# Shaping an antibody interface on an inorganic diphosphatase

An isoleucine sits in a loop of the target, a greasy side chain between two acidic stretches. The target is an inorganic diphosphatase from Eubacteriales (possibly a single domain of it), and the binder is an antibody Fv.

Target sequence: MSNERVIDACRLYCEENNLLHEYSVFLEQEEALQTGKQYLGKVINVTVDRPLGSHHPKHSDIVYPVNYGYCDEVFAADGEPQDVYILGIYEPISVFKGRVIAVIRRFDDVENKWVVCPDEYIFTKEEIAEATEFQERYFKTEILMQGDF

Starting binder: VH: EVQLQESGPSLVKPSQTLSLTCSVTGDSVTIGSWSWIRKFPGNKLEYMGYITYFGSTYYHPSLKSRISITRDTSKNQYYLQLNSVTTEDTATYYCASNPIGVWGAGTTVTVSS VL: DIVLTQSPATLSVTPGDSVSLSCRASQSVGSYLHWYQQKSHESPRLLIKYASELLSGIPSRFSGSGSGTDFTLSINSVETEDFGMYFCQQTETSSFTFGGGTKLEIK

The two are predicted to dock like this:
Amino acid sequence: MSNERVIDACRLYCEENNLLHEYSVFLEQEEALQTGKQYLGKVINVTVDRPLGSHHPKHSDIVYPVNYGYCDEVFAADGEPQDVYILGIYEPISVFKGRVIAVIRRFDDVENKWVVCPDEYIFTKEEIAEATEFQERYFKTEILMQGDF
Amino acid sequence: EVQLQESGPSLVKPSQTLSLTCSVTGDSVTIGSWSWIRKFPGNKLEYMGYITYFGSTYYHPSLKSRISITRDTSKNQYYLQLNSVTTEDTATYYCASNPIGVWGAGTTVTVSS
Amino acid sequence: DIVLTQSPATLSVTPGDSVSLSCRASQSVGSYLHWYQQKSHESPRLLIKYASELLSGIPSRFSGSGSGTDFTLSINSVETEDFGMYFCQQTETSSFTFGGGTKLEIK
Repeated sequence: MSNERVIDACRLYCEENNLLHEYSVFLEQEEALQTGKQYLGKVINVTVDRPLGSHHPKHSDIVYPVNYGYCDEVFAADGEPQDVYILGIYEPISVFKGRVIAVIRRFDDVENKWVVCPDEYIFTKEEIAEATEFQERYFKTEILMQGDF
Repeated sequence: EVQLQESGPSLVKPSQTLSLTCSVTGDSVTIGSWSWIRKFPGNKLEYMGYITYFGSTYYHPSLKSRISITRDTSKNQYYLQLNSVTTEDTATYYCASNPIGVWGAGTTVTVSS
Repeated sequence: DIVLTQSPATLSVTPGDSVSLSCRASQSVGSYLHWYQQKSHESPRLLIKYASELLSGIPSRFSGSGSGTDFTLSINSVETEDFGMYFCQQTETSSFTFGGGTKLEIK
């Protein structure tokens, strides 16, 4: 059986078993991850829509311990702007320009989250995990930094 | 502009606890991460550990059983405690802020009988 | 722990010489490798962050290159104020480690 016939059989199997949606989601997740890899070490502009200290609009028991927002030059798998955690800014802000230091891969969600900080700051995986745990604790995640690719 | 100043004893006896204070001005110890680093005779540097923005601590594995880093936010200070010292703990001790560029002047501690 | 091996241990040069200092990591640290200078009786000073990014106020004769496991600090035309110790540091892991240092001294 040729490799082309095996590939075609796998595609047809997914089609016959209503798995094409899952396959499409997988491909989108992989593309989003590769986009995140390309941005590691680069400086991006972030718009903050959940400032440090604000409450989640639907879950008022959730307080944002960090500034959280989005980069509208990059889109997530769901077509919305890329969500970004901001570390190293210890006051509420509305805009930020910072270095992408990590991608938080979510295995049980379609979206990854990015982490930025000021150029002069160093954060480890453990610090990133601690800072984002308030929200990421509900997902199965992996923190990826430039050395992980 | 942030400034860091180490203080504490210059001489400690073996088996005792070394206690150092870092006094911080120009920034709050509740902001960022705060480190202890030491330089041994012979110019070898060792990163000892740090306390994070959230108050969690991370320590060099070789020191994990005997090191403690704490902070007092009301005094804007953070502390190093190193238990059961030996002559091999003789070093210049630095406190340092995150980012990685700002260090205190250092304090030399000799462990000797 | 990630071991950083610096070479040479000592580098004796005349002002005006160009030099390269090596730092090798025992495993990949990506670009999370930083260079410090420490002159006698002074605290270490950060020169280069993220392998190649020169800090503001550091002379342009300093440069850094490399990624992964092999890193180089270059000084183009050494000046008398450049003599001292040079250390690399990795921050890929929370167990930050330093290299053993290179002493840059006058011939």

That isoleucine is Ile122, preceded by Asp119 and Glu120 and followed by a helix carrying Glu126, Glu127 and Glu130. Binder residues are marked VH or VL, and all others belong to the target. Numbering is sequential along each chain rather than by an antibody scheme.

Every structure here, and every gain, loss or tie, is a computational estimate, not a measurement. Each design is built on, and compared with, the best so far, called the incumbent.

## Design 1: VH Y50L

The VH Y50L variant, set against the starting binder, is predicted to be a far weaker binder of the target. VH Tyr50, in CDR-H2, hydrogen-bonds to Thr124 and rests against Glu127. The variant cannot be placed reliably on the target, so its contacts are unknown. Leucine has neither the hydroxyl nor the broad ring, and probably serves this polar patch poorly. Tyrosine stays.

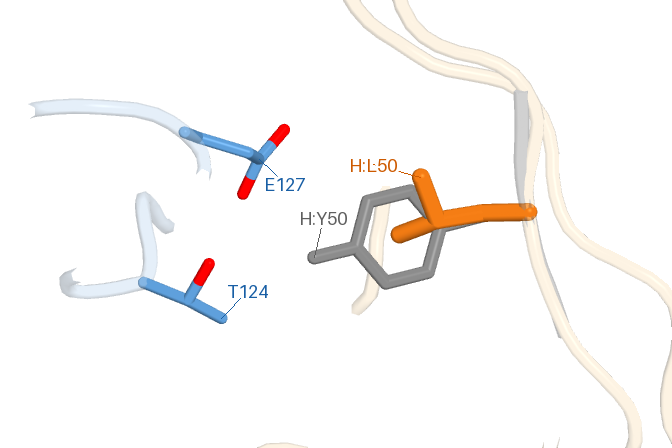
VH Y50L laid onto the earlier pose, with the old side chain gray, the new one orange, and target Thr124 and Glu127 blue. Throughout, dashed lines are the polar contacts of just the one model drawn; a bond that most other predictions lack is treated as absent in the text.

## Design 2: VL K49G

Predicted binding verdict, K49G in VL: greatly worsened. VL Lys49, a framework residue, lies against Asp119 and hydrogen-bonds to its backbone. Again no trustworthy complex emerges. Glycine removes both the reach and a positive charge beside an acidic loop, and either loss could matter. Lysine stays.

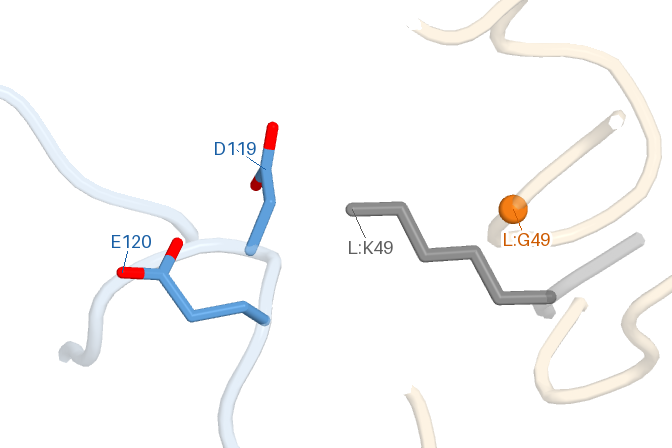
VL K49G with target Asp119 and Glu120.

## Design 3: VH I31N

As for VH I31N, the binder ends up with better predicted binding. This CDR-H1 position leans on Tyr90 as either isoleucine or asparagine, so the contacts do not explain the gain. A slightly smaller side chain may sit more comfortably against the ring. This design becomes the incumbent.

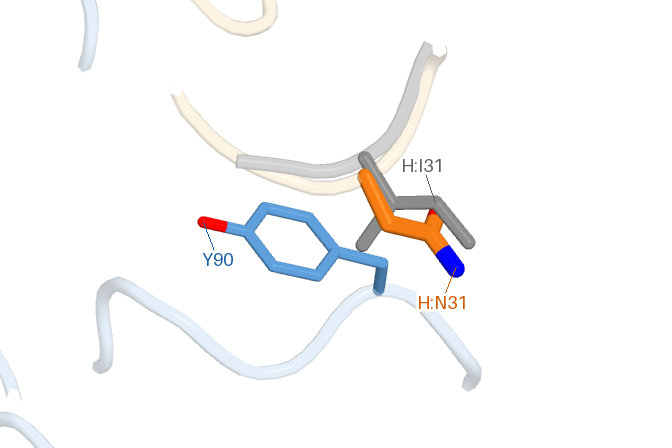
VH I31N with target Tyr90.

## Design 4: VL S31A

The VL S31A variant, set against the incumbent, is a stronger binder in the model. VL Ser31, in CDR-L1, hydrogen-bonds to Gln146 in the starting complex but only grazes it in the incumbent. Alanine makes no lasting contact. Shedding a poorly used hydroxyl may help, though no new interaction accounts for the result. The replacement is carried forward.

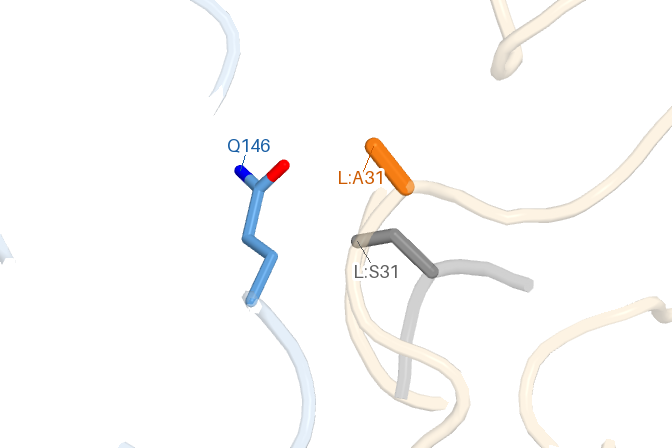
VL S31A with target Gln146.

## Design 5: VH P99N

Computed binding verdict, P99N in VH: improved. VH Pro99, in CDR-H3, simply lies against Tyr121. Asparagine makes a backbone-to-backbone hydrogen bond with Ile122 and a further bond to that residue's backbone. It also touches Phe123 and hydrogen-bonds to Glu127. Proline has no backbone NH to donate, whereas asparagine offers both that and a side-chain amide, which plausibly explains the gain.

Nearby, VH Ile100 picks up Tyr121 and VH Tyr53 bonds to the Pro65 backbone, while VH Tyr50 and VH Tyr58 lose their packing against Glu127 and Glu126, respectively. This is the new incumbent.

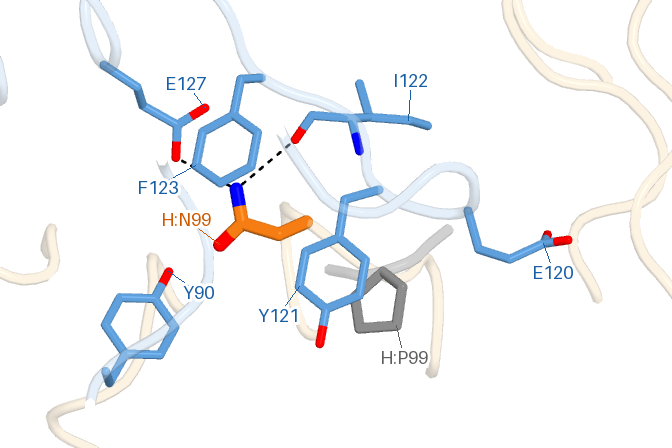
VH P99N with target Tyr90, Glu120, Tyr121, Ile122, Phe123 and Glu127.

## Design 6: VL Y32Q/L55M

As for VL Y32Q/L55M, the binder is expected to bind better. In CDR-L1, VL Gln32 keeps the tyrosine's contact with Met145 and its hydrogen bond to the Gln146 backbone, but lets go of Gly147. In CDR-L2, flexible VL Met55 settles against Glu120, which leucine hardly reached.

VL Ala31 now meets Gln146 and pairs with its backbone, and VL Glu92 forms a salt bridge with Lys125, although VH Tyr53 loses its bond to Pro65. The smaller glutamine may let the loop approach more closely, but neither replacement can be credited alone. Both are kept.

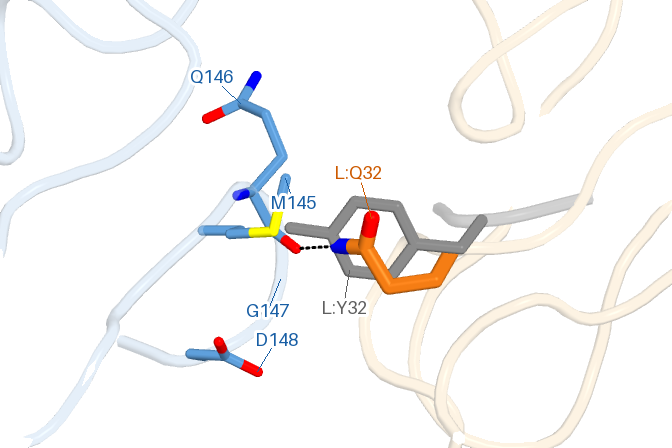
VL Y32Q with target Met145, Gln146, Gly147 and Asp148.

## Design 7: VL T91I

The VL T91I variant, set against the incumbent, is predicted to be an equivalent binder. Threonine and isoleucine both branch at the beta carbon, and both rest on Thr124 from CDR-L3. The contact seems to need shape more than a hydroxyl, and extra hydrophobic bulk adds nothing evident. Threonine stays.

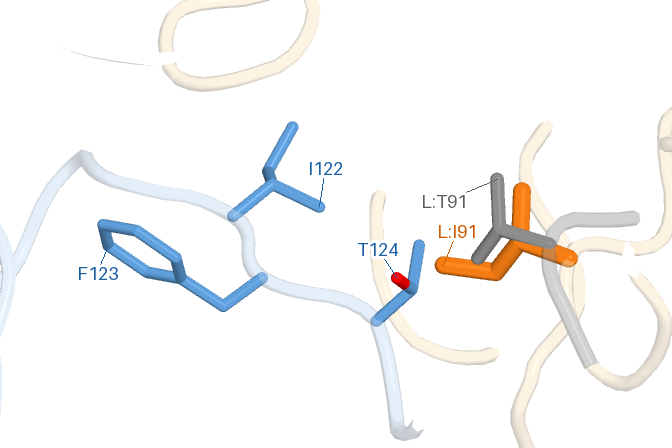
VL T91I with target Ile122, Phe123 and Thr124.

## Design 8: VH T52S/VL S95P

Modelled binding verdict, VH T52S/VL S95P: improved. VH Ser52 preserves threonine's hydrogen bond to Glu130, while VL position 95 makes no persistent target contact as serine or proline. Around them, VH Tyr50 bonds to Glu126 and regains Glu127, and VH Tyr58 returns to Glu126, though VL Ser94 stops packing against it.

Losing a methyl group may give the tyrosines room, or proline may stiffen CDR-L3; the two effects cannot be separated. Both replacements enter the incumbent.

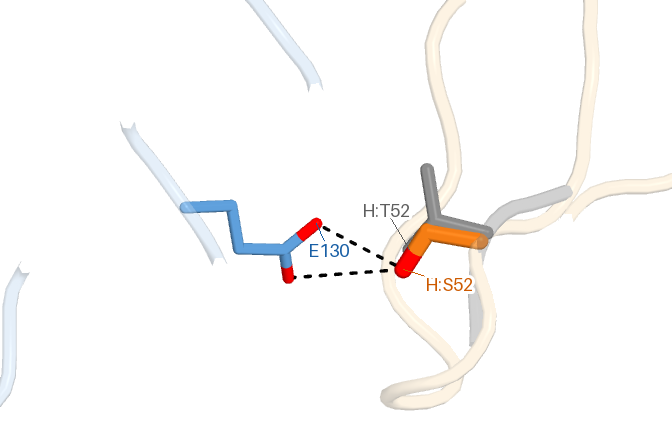
VH T52S with target Glu130.

## Design 9: VL E53D

As for VL E53D, predicted binding ends up about as good as before. VL Glu53, in CDR-L2, lies along Arg99 and forms a salt bridge with it. The shorter aspartate keeps the bridge without the packing, and VH Asn99 slips off Tyr121. Charge appears to count for more than length here. Glutamate stays.

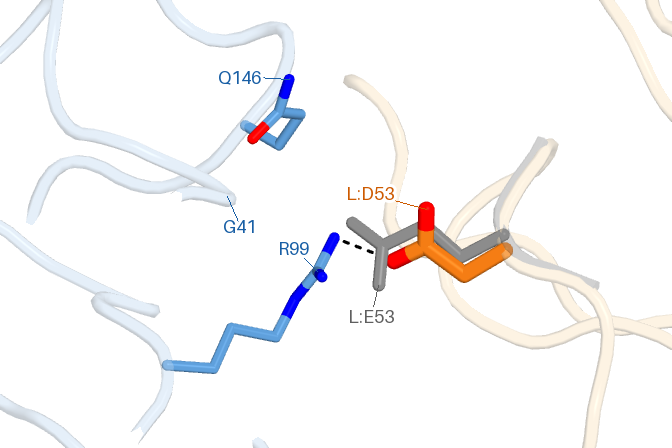
VL E53D with target Gly41, Arg99 and Gln146.

## Design 10: VH S33K/VL A31S

The VH S33K/VL A31S variant, set against the incumbent, is computed to be a far weaker binder. In CDR-H1, lysine trades serine's hydrogen bond to Glu127 for packing and a salt bridge. However, VH Tyr50 loses its bond to Glu126 and its packing on Glu127, and VH Tyr58 leaves Glu126.

VL Ser31 still touches Gln146 but lacks alanine's backbone pairing. VL Tyr50 gains Arg99, while VL Glu53 comes close to the like-charged Asp119. The long lysine may crowd the VH tyrosines, but the two replacements could share the blame. Neither is kept.

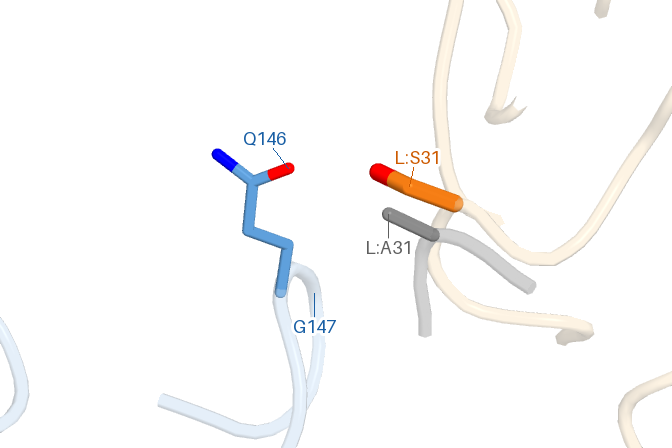
VL A31S with target Gln146 and Gly147.

## Design 11: VL G30P/H34L

Predicted binding verdict, G30P/H34L in VL: steady. Both lie in CDR-L1. Proline rests on Gly147 and Asp148, which glycine only brushed, while leucine nearly gives up histidine's contact with Ile122. VL Tyr50 also leaves Ile122, VL Lys49 leaves Glu120, and VH Asn99 leaves Tyr121. Gains at the edge may offset losses at the centre. The incumbent stands.

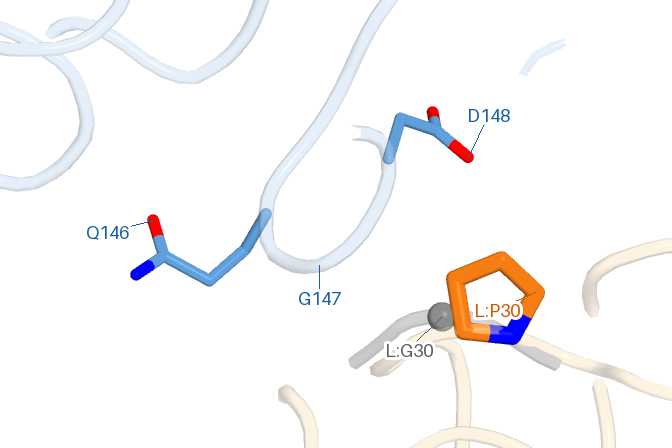
VL G30P with target Gln146, Gly147 and Asp148.

## Design 12: VH S33R

As for VH S33R, the binder ends up binding worse in the model. Arginine, like lysine, replaces serine's hydrogen bond with packing and a salt bridge to Glu127. VH Tyr50 again loses Glu127, and VH Tyr58 loses both Glu126 and its bond to Glu130. With only one replacement present, crowding becomes a more convincing explanation: a new salt bridge can cost more in neighbouring contacts than it earns. Serine stays.

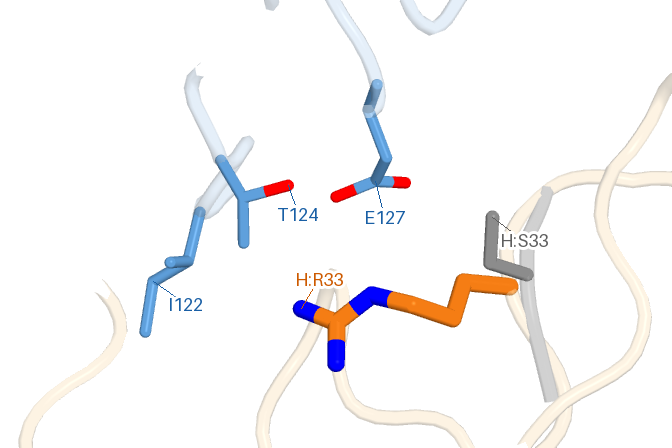
VH S33R with target Ile122, Thr124 and Glu127.

## Design 13: VH N31V

The VH N31V variant, set against the incumbent, is expected to bind equally well. Valine leans on Tyr90 just as asparagine does. Far away, VL Glu53 loses its packing on Arg99, and VL Met55 and VL Ser56 lose their contacts with Glu120. Since nonpolar valine matches asparagine, the earlier gain over isoleucine more likely reflects size than polarity. Asparagine stays.

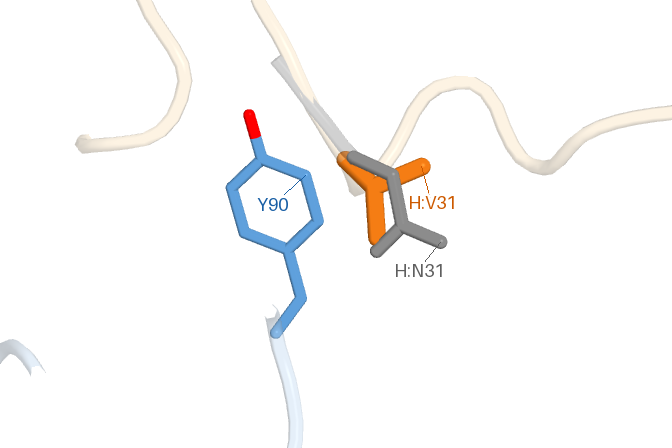
VH N31V with target Tyr90.

## Design 14: VH S33G/VL S56R

Computed binding verdict, VH S33G/VL S56R: steady. Glycine gives up the hydrogen bond to Glu127, but VH Asn98 supplies one instead. In CDR-L2, arginine keeps serine's backbone hydrogen bond to Glu120 and adds packing against it. VH Asn99 loses its packing on Tyr121, as does VL Glu53 on Arg99. Small size may matter more than the hydroxyl at VH position 33, although the arginine could mask a loss. Neither replacement is adopted.

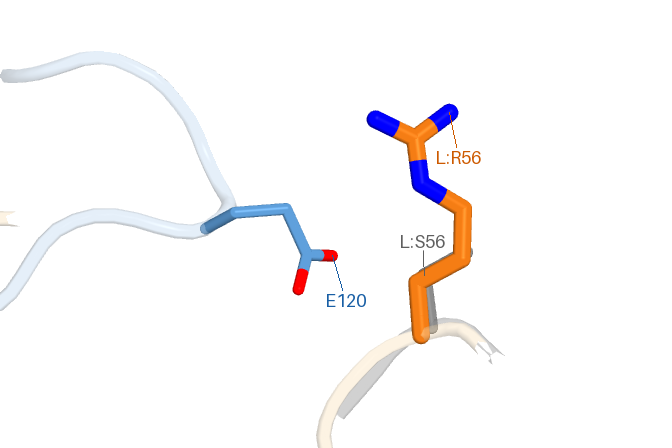
VL S56R with target Glu120.

## What this target wants

The best binder is Design 8, carrying VH I31N/T52S/P99N and VL S31A/Y32Q/L55M/S95P. It is predicted to bind far better than the start, with a confidently modelled interface.

Final binder: VH: EVQLQESGPSLVKPSQTLSLTCSVTGDSVTNGSWSWIRKFPGNKLEYMGYISYFGSTYYHPSLKSRISITRDTSKNQYYLQLNSVTTEDTATYYCASNNIGVWGAGTTVTVSS VL: DIVLTQSPATLSVTPGDSVSLSCRASQSVGAQLHWYQQKSHESPRLLIKYASELMSGIPSRFSGSGSGTDFTLSINSVETEDFGMYFCQQTETSPFTFGGGTKLEIK

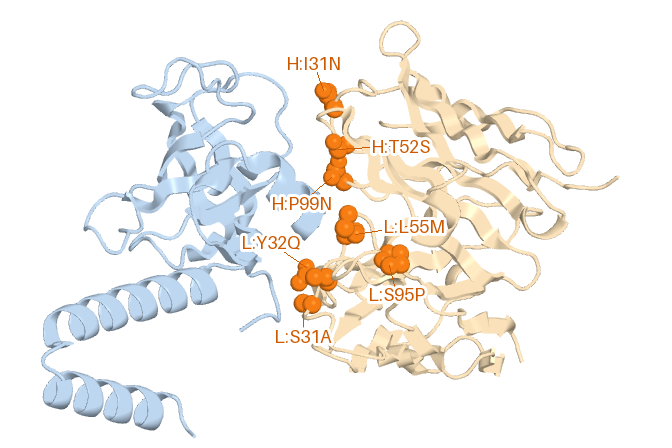
The whole final complex, with the target pale blue, the binder pale orange and side chains that differ from the start as orange spheres.

At the central loop, the predictions favor asparagine at VH 99, bonding to the Ile122 backbone and to Glu127. They also favor lysine at VL 49, reaching the Asp119 backbone and helping VL His34, VL Leu46 and VL Tyr50 surround Ile122.

Along the acidic helix, they favor neutral hydrogen-bond donors: tyrosines at VH 50 and 58, and serines at VH 33, 52 and 56, with VH Phe54 packing alongside.

At the edges, they favor asparagine or valine at VH 31 against Tyr90, alanine at VL 31 beside Gln146, and either acidic residue at VL 53 facing Arg99. VL Gln32 with VL Met55, and VH Ser52 with VL Pro95, are supported only as pairs.

The predictions argue against leucine at VH 50, glycine at VL 49, and long basic side chains at VH 33, however inviting the charge on Glu127 looks.